Side-chain edits in a nanobody against a cyanobacterial nucleotidyltransferase domain

This site poses a problem of mixed chemistry: a binder must cover aromatic and aliphatic side chains while also accommodating nearby acidic groups, polar groups and strand backbone. The target is a nucleotidyltransferase domain-containing protein from Cyanophyceae, and the binder is a nanobody. All structures and binding effects described here are computed, not measured.

Target sequence: MLKNIKLPMVEIAQFCQRWNLTEFALFGSVLRDDFCSDSSDIDVMIQFHPDAYAAFKGLDYFGALDQMEAELKSLFARDVDIIVRSSIEKSPNYLRRREILSTAKVIYDSSGSSRSV

Starting nanobody: DVQLVESGGGVVQPGGSLRLSCVASGYTVSDWITGWYRQAPGKEREKVAHIEPDGGTHYADSAKGRFTISRDESKNTVYLQMNSLRPEDTAAYYCRALEVEYFQSYWGQGTLVTVSS

Modelled complex:
């Protein structure tokens, strides 16, 4: 359980299943003392199942991204910034890559486990 | 690193025109999806237009017939030509790029457009 927010774990798992995600993690200020509960965005790292891109066939990719952000905004009652694990893993920005990957807190994974804190 | 720098905003009278520019670095504009979003004060951010790698263009209903998205690959720049501007077009305009392979997006800092007499 994070000190800065209460997590809607059932709704997060449903979100991950709808979008065929293998991972959902939080990072950034939501994990730290400098989080502003009335103004800070939530930073989320996700990973898609390899088949998820096939499910976007015929979809507007920005439309899909907008829909995901809208759903997460409803769940967290604030704006959510999404990054993708595989994209950050290839990032040339070593310090940012290391910070995110070493500090992110995985709260859903493809084993169907919700990782309670 | 990916960077998007918007310019071309300003104050214009109703019926006027502006061209916004988004200079991209860290990717080639013909390889990714690039689009324009806007956010009026107190409103949700909304997509205005985007251009796909193959050159296909897409517009929100509020933009159709008045706005044109285009790109110049030699300058690695995406444009939004805005004609017949209305007071309701007043907003901060943001460039957004999507790396399709990894479903990762990036935002610019925004440029302000004000339509008023």
């Amino acid at each position: 359980m994070l000190k800065n927010i209460k997590l809607p774990m059932v709704e997060i798992a449903q979100f991950c299943q709808r979008w065929n995600l293998t991972e959902f993690a939080l990072f950034g200020s939501v994990l730290r003392d400098d989080f502003c509960s009335d103004s800070s965005d939530i930073d989320v790292m996700i990973q898609f199942h390899p088949d998820a891109y096939a499910a976007f066939k015929g979809l507007d990719y920005f439309g899909a991204l907008d829909q995901m952000e809208a759903e997460l905004k409803s769940l967290f009652a604030r704006d959510v910034d999404i990054i993708v694990r595989s994209s950050i893993e290839k990032s040339p920005n070593y310090l940012r890559r290391r910070e995110i990957l070493s500090t992110a807190k995985v709260i859903y994974d493809s084993s169907g486990s919700s990782r309670s804190v | 690193d990916v960077q998007l720098v918007e310019s071309g905003g300003g104050v214009v009278q109703p019926g006027g025109s502006l061209r916004l520019s988004c200079v991209a670095s860290g990717y080639t504009v013909s390889d990714w999806i690039t689009g324009w979003y806007r956010q009026a004060p107190g409103k949700e951010r909304e997509k205005v237009a985007h251009i796909e790698p193959d050159g296909g263009t897409h517009y929100a209903d509020s933009a159709k017939g008045r706005f044109t998205i285009s790109r110049d690959e030699s300058k690695n720049t995406v444009y939004l030509q805005m004609n017949s501007l209305r007071p309701e077009d007043t907003a901060a305009y943001y460039c957004r790029a999507l790396e399709v392979e990894y479903f990762q997006s990036y935002w610019g800092q925004g440029t302000l457009v004000t339509v008023s007499s």

Numbering is sequential along each chain, not by an antibody scheme. The target's nonpolar surface includes helical Y53, F56, Y61, F62 and L65 and strand residues F48, I83 and V84. Around it lie acidic D60, D66 and E69 and a helical stretch bearing S86, S87 and K90. Edits always refer to the binder. Each mutant is compared with the parent sequence, the best design up to that point, and its edits are discarded unless stated otherwise.

1. H50K/R96I/Y102L. Binder H50 in CDR2 rests on target F62. In CDR3, R96 lies against target F62 and L65 and forms salt bridges with D66 and E69, while Y102 covers S86, S87 and K90. The complex with this mutant is likely far looser than with the parent sequence. No reliable binding mode emerges. Isoleucine cannot replace the salt bridges, a plausible cost, but the edits are not separated.

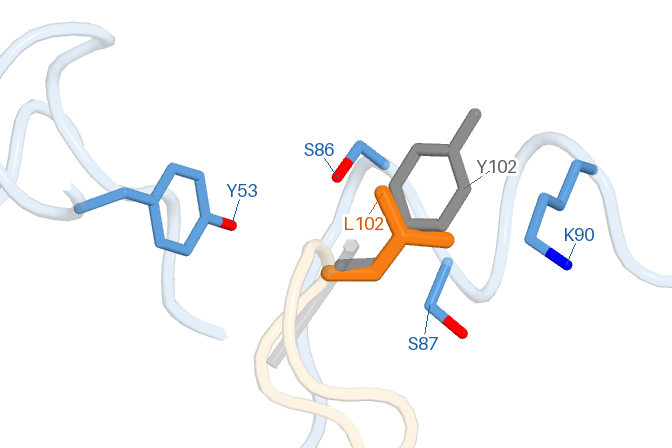
Y102L, overlaid on the parent pose, near target Y53, S86, S87 and K90, with the old side chain gray, the new one orange and target residues blue. Only one of the repeated predictions is pictured each time, with dashes for its possible hydrogen bonds; the text goes by what most predictions agree on, which may be fewer bonds.

2. L98F/Q104R/S105A. Within CDR3, L98 contacts target Y61 and F62, Q104 meets S87 and hydrogen-bonds to the V84 backbone, and S105 grazes L65. These edits are a large predicted setback for binding. The mutant has no dependable placement, perhaps because the larger residues at 98 and 104 crowd the interface.

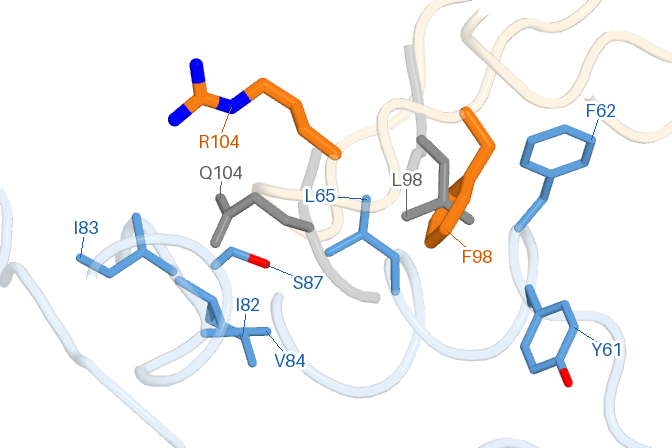
L98F and Q104R with target Y61, F62, L65, V84 and S87.

3. Q104L. The binder's glutamine lies against target S87 and hydrogen-bonds to the backbone of V84. Association is predicted to be strongly disfavored relative to the parent sequence, and the docking becomes uncertain. Leucine is of similar size but has no side-chain amide, which suggests that this position needs a polar partner for the strand backbone.

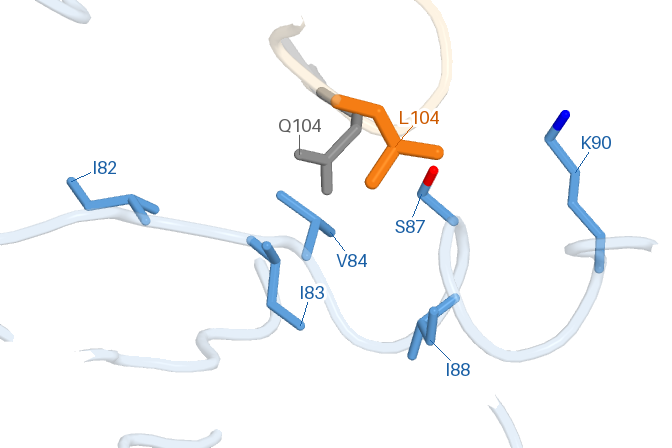
Q104L, overlaid on the parent pose, beside target I83, V84 and S87.

4. F103L. This CDR3 phenylalanine sits among target F48, F56, Y61, A64 and L65. The computed effect on binding is strongly favorable, and the mutant becomes the parent sequence. L103 keeps F48, F56 and Y61, gives up A64 and L65, and reaches Y53, while binder Q104 now also leans on V84. A smaller, flexible hydrophobe probably fits this aromatic pocket better than a rigid ring and lets the loop settle.

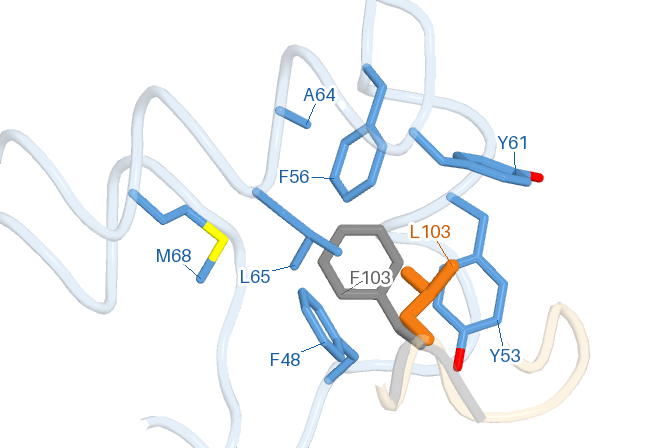
F103L among target F48, Y53, F56, Y61, A64 and L65.

5. I33V/G35D/H50Y. In CDR1, I33 touches target Y61 and F62, and G35 only brushes F62, on which binder H50 also rests. The predicted effect is highly unfavorable for binding. No credible complex is obtained. All the edits surround F62, where a new carboxylate or a larger ring may be hard to accommodate.

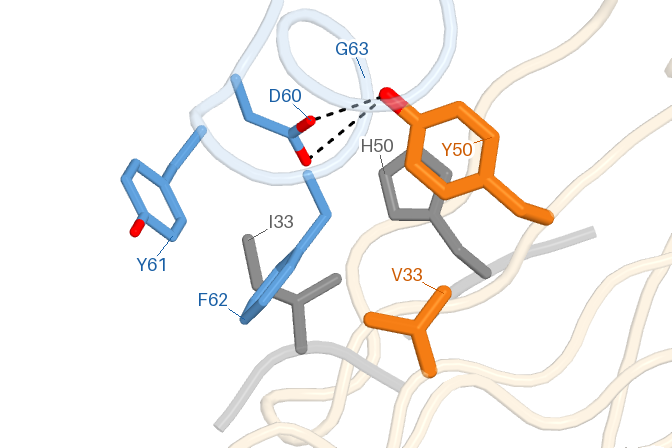
H50Y and I33V with target D60, Y61 and F62.

6. T34S/Y102G/L103F. Binder T34 in CDR1 skims target F62. Y102 covers S86, S87 and K90, with a hydrogen bond to K90 in the current parent, and L103 occupies the aromatic pocket. The complex is likely much looser than with the parent sequence, and its geometry is unresolved. Glycine removes the ring at 102 while phenylalanine undoes the earlier gain, so both may contribute.

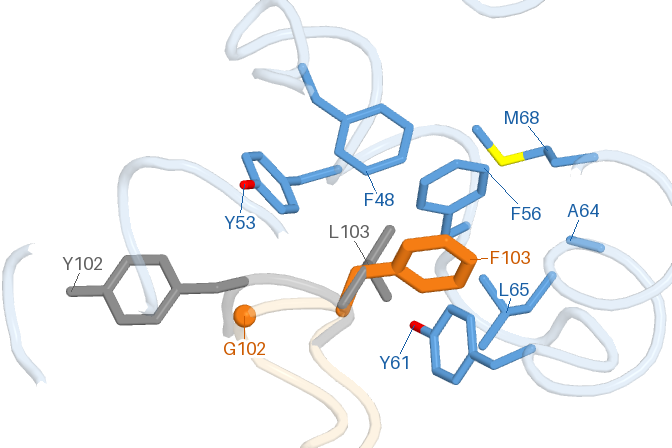
L103F and Y102G with target F48, Y53, F56 and Y61.

7. I33P. The binder's isoleucine contacts target Y61 and F62. Introduced into this binder, proline is predicted to be a neutral change, and the parent sequence stands. P33 keeps F62 but loses Y61. That contact appears dispensable, possibly because CDR3 also covers Y61.

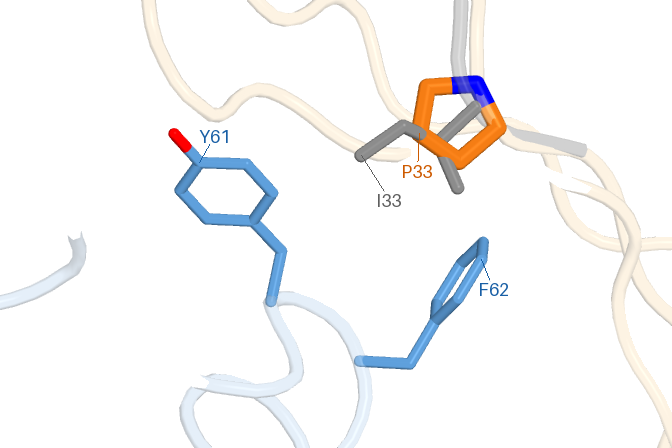
I33P beside target Y61 and F62.

8. G56R/E99R/L103F. Binder G56 in CDR2 has no persistent target contact, E99 in CDR3 now only grazes target S87, and L103 fills the aromatic pocket. The modelled association is heavily disfavored relative to the parent sequence. No trustworthy arrangement is found. Besides restoring the ring at 103, the mutant reverses the charge at a position that paired with target K90 in the starting design, which may add repulsion.

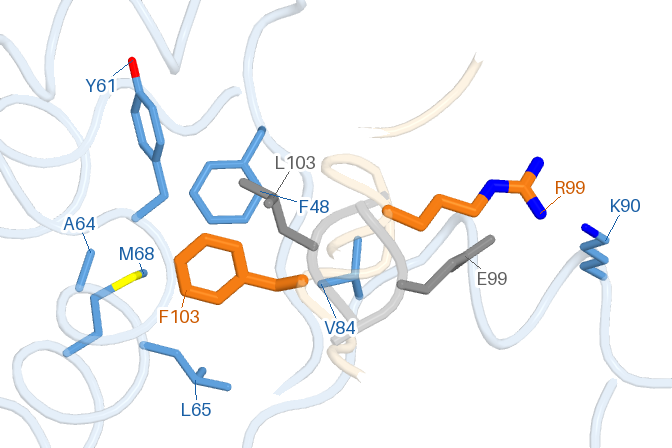
L103F and E99R with target F48, Y61, L65 and K90.

9. Y102F. The binder's tyrosine lies across target S86, S87 and K90 and hydrogen-bonds to K90. The predicted effect on binding is neutral, so tyrosine stays. F102 covers the same residues without the hydrogen bond, and binder L103 loses contact with target Y53. The ring seems to matter more than its hydroxyl.

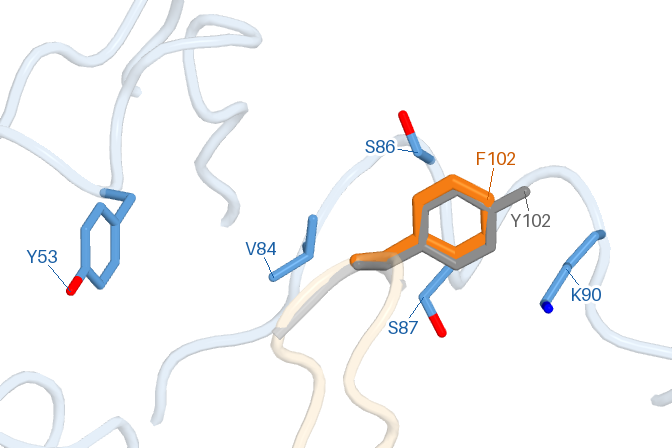
Y102F with target Y53, S86, S87 and K90.

10. G35L. This CDR1 glycine makes only marginal contact with target F62. The edit is computed to be very unfavorable for binding, and the nanobody finds no well-defined position. Glycine probably leaves room for F62 or for neighboring binder side chains, room that leucine would take up.

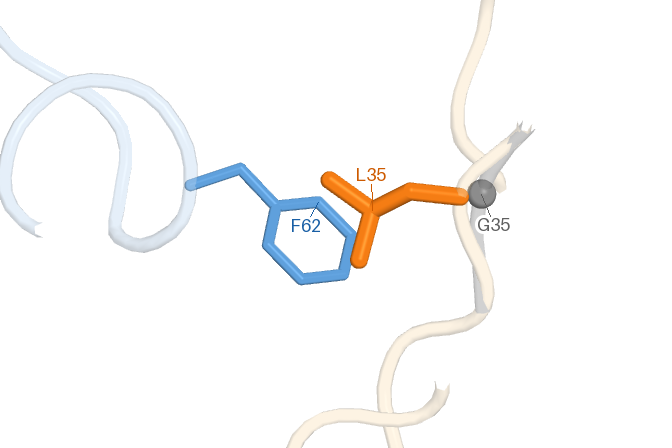
G35L, overlaid on the parent pose, next to target F62.

11. P53R/L98I/Y102F. Binder P53 in CDR2 makes no lasting target contact, L98 touches target Y61, F62 and L65, and Y102 covers S86, S87 and K90. The complex is likely tighter than with the parent sequence, and all the edits are carried forward. Binder R53 also stays clear of the target, and I98 keeps the leucine's partners. F102 trades the hydrogen bond to K90 for one from its backbone to target Y53, while binder Q104 no longer leans on V84. Since Y102F alone is neutral, the gain presumably needs another edit or the combination, perhaps through a small shift of CDR3.

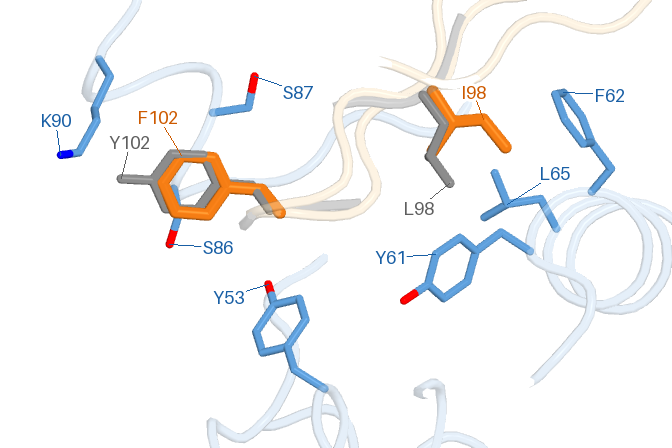
Y102F and L98I with target Y53, Y61, F62, L65 and K90.

12. I98V/E101F/F102L. Binder I98 contacts target Y61, F62 and L65, E101 in CDR3 brushes Y53, and F102 covers S86, S87 and K90 while its backbone bonds to Y53. Together the edits are a predicted setback for binding. V98 loses Y61, L102 loses K90 and the backbone hydrogen bond, and F101 still only brushes Y53. The smaller side chains probably leave gaps that the new ring does not fill.

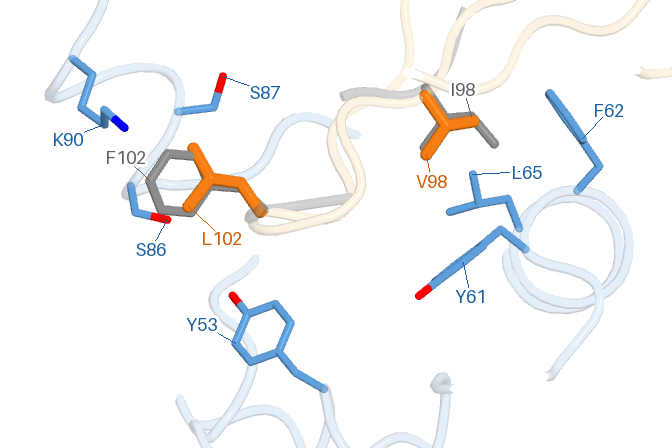
F102L and I98V with target Y53, Y61, F62, L65 and K90.

13. V100A/F102Y/Y106A. In CDR3, V100 rests on target Y61, F102 engages Y53 and the stretch around S87, and Y106 has only slight contact with S87. Association is expected to be strongly disfavored relative to the parent sequence. The model gives no firm orientation. Tyrosine at 102 is tolerated in earlier parents, so the alanines are the likelier cause, through lost cover on Y61 or lost support for the loop.

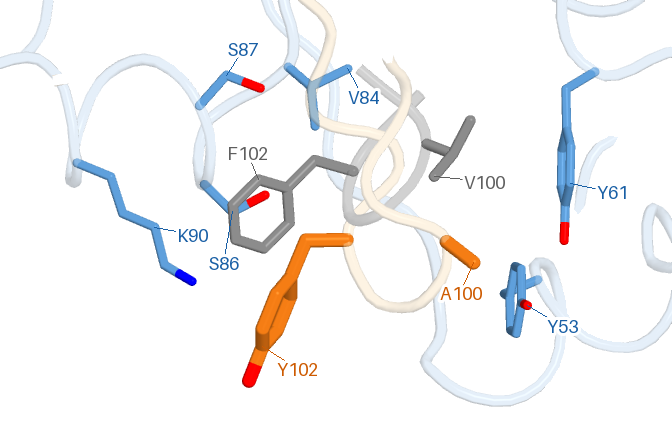
F102Y and V100A with target Y53, Y61, S86, S87 and K90.

14. R96G/I98L/E101Q. Binder R96 pairs with target D66 and E69 and lies along F62 and L65, I98 touches Y61, F62 and L65, and E101 grazes Y53. The predicted effect on binding is severely detrimental, with no reliable complex. Leucine at 98 serves in earlier parents and E101Q is conservative, so loss of the arginine is the most plausible explanation.

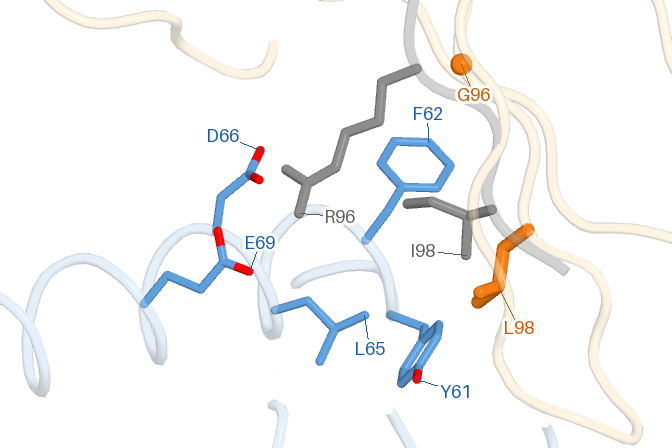
I98L and R96G with target Y61, F62, L65, D66 and E69.

15. H50G/E101V/Q104M. Binder H50 rests on target F62, E101 skims Y53, and Q104 contacts I83 and S87 while bonding to the V84 backbone. The computed effect is highly unfavorable for binding, and the placement is uncertain. Methionine, like leucine before it, lacks the amide, although removing the histidine ring may also contribute.

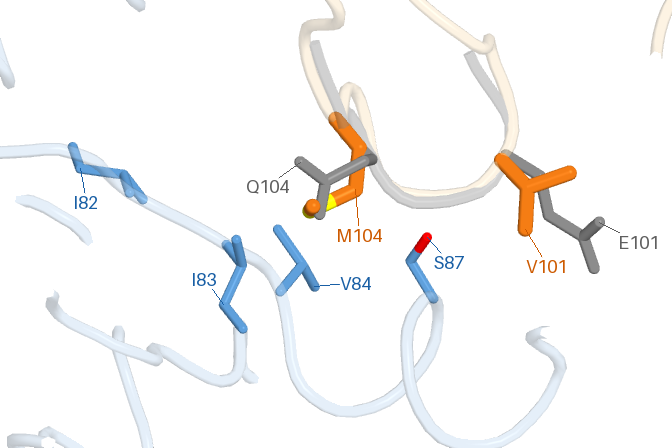
Q104M and E101V, overlaid on the parent pose, with target I83, V84 and S87.

16. T34V. This CDR1 threonine has only slight contact with target F62. The complex is likely looser than with the parent sequence. V34 touches F62 just as lightly, but the backbone hydrogen bond from binder F102 to target Y53 disappears. The local contacts do not explain this; the threonine hydroxyl may help support the binder's loops.

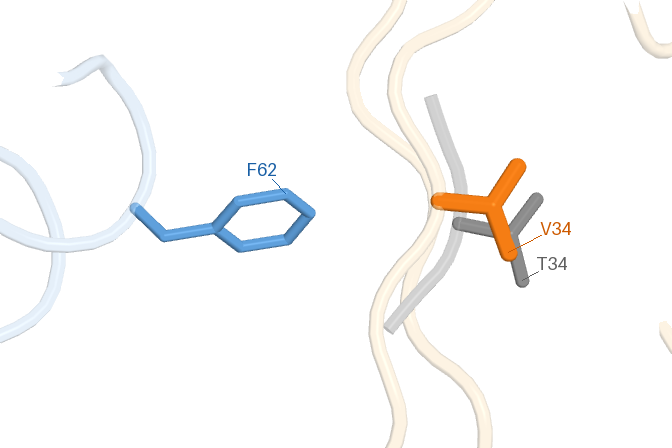
T34V near target F62.

17. I98V/L103H/Q104K. Binder I98 lies against target Y61, F62 and L65, L103 sits among F48, Y53, F56 and Y61, and Q104 bonds to the V84 backbone. These edits are a major predicted setback for binding. No convincing binding mode remains. A polar ring in a nonpolar pocket and a charged amine in place of the amide could each be costly.

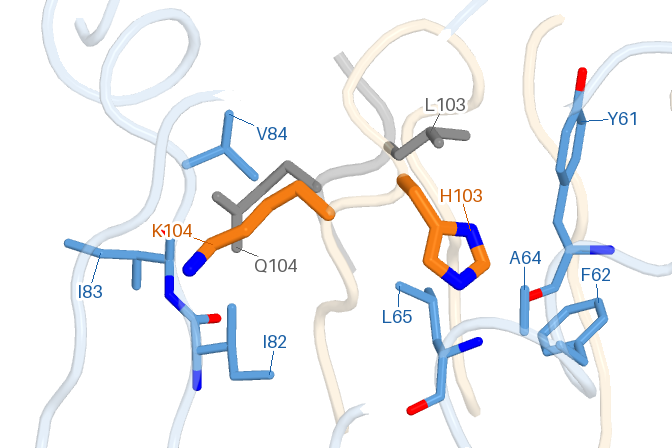
L103H and Q104K with target Y61, L65, I83 and V84.

18. L103F. The binder's leucine contacts target F48, Y53, F56 and Y61. The predicted association is disfavored relative to the parent sequence. F103 keeps F48, F56 and Y61 but loses Y53, and the backbone bond from binder F102 to Y53 goes too. The preference for leucine thus holds in a second background, possibly because the ring holds the loop away from Y53.

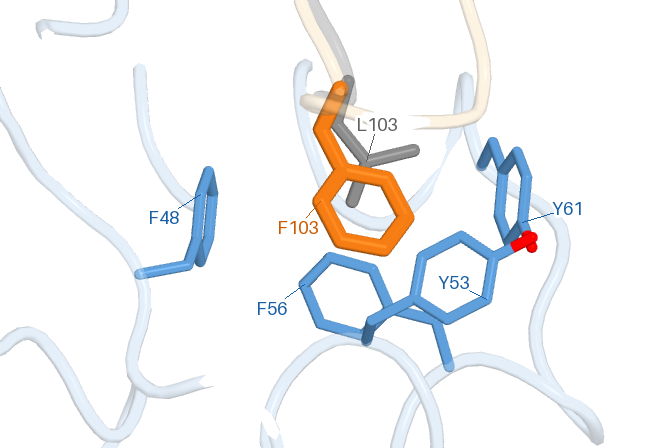
L103F among target F48, Y53, F56 and Y61.

19. R96N. The binder's arginine runs along target F62 and L65 to form salt bridges with D66 and E69. The modelled effect on binding is strongly detrimental, and no dependable pose results. Asparagine is short and uncharged, so it probably can neither cover the nonpolar residues nor pair with the acids. This single edit supports the reading of the earlier mutants that remove R96.

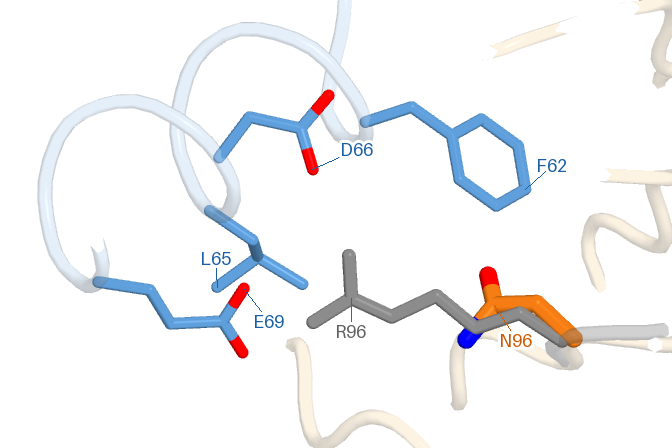
R96N, overlaid on the parent pose, with target F62, L65, D66 and E69.

The best design is mutant 11, which carries P53R/L98I/Y102F/F103L relative to the start. It is predicted to bind far better than the starting nanobody, with a confidently modelled interface.

Final nanobody: DVQLVESGGGVVQPGGSLRLSCVASGYTVSDWITGWYRQAPGKEREKVAHIERDGGTHYADSAKGRFTISRDESKNTVYLQMNSLRPEDTAAYYCRAIEVEFLQSYWGQGTLVTVSS

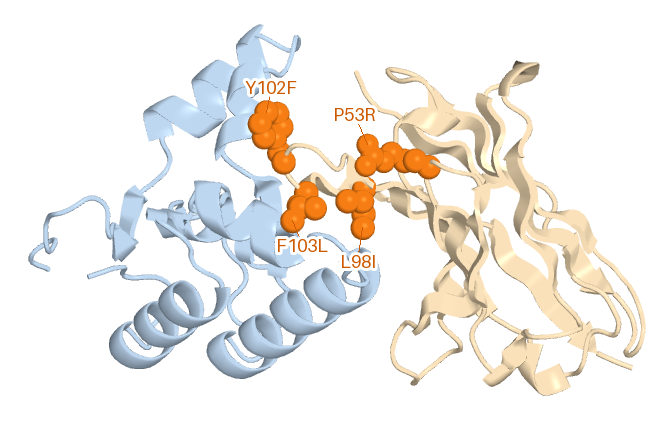
The final complex, with the target pale blue, the binder pale orange and side chains that differ from the start as orange spheres.

The predictions favor an interface carried mainly by CDR3. Binder position 103 suits leucine over phenylalanine in the pocket of target F48, Y53, F56 and Y61. Position 96 calls for arginine, long enough to cross F62 and L65 and charged to meet D66 and E69, and position 104 for a glutamine facing the V84 backbone. Less firmly, the models favor an aromatic ring at 102 over S86, S87 and K90, with the hydroxyl optional, isoleucine or leucine at 98, and valine at 100 against Y61.

Outside CDR3, the best design keeps H50 on target F62, while framework Y37 hydrogen-bonds to target D66 and framework K47 pairs with D60, although none of these is tested alone. Position 33 tolerates proline as well as isoleucine. The predictions argue against shortening and neutralizing R96, making Q104 nonpolar, adding bulk at G35 or replacing T34 with valine, even though these last two residues scarcely meet the target.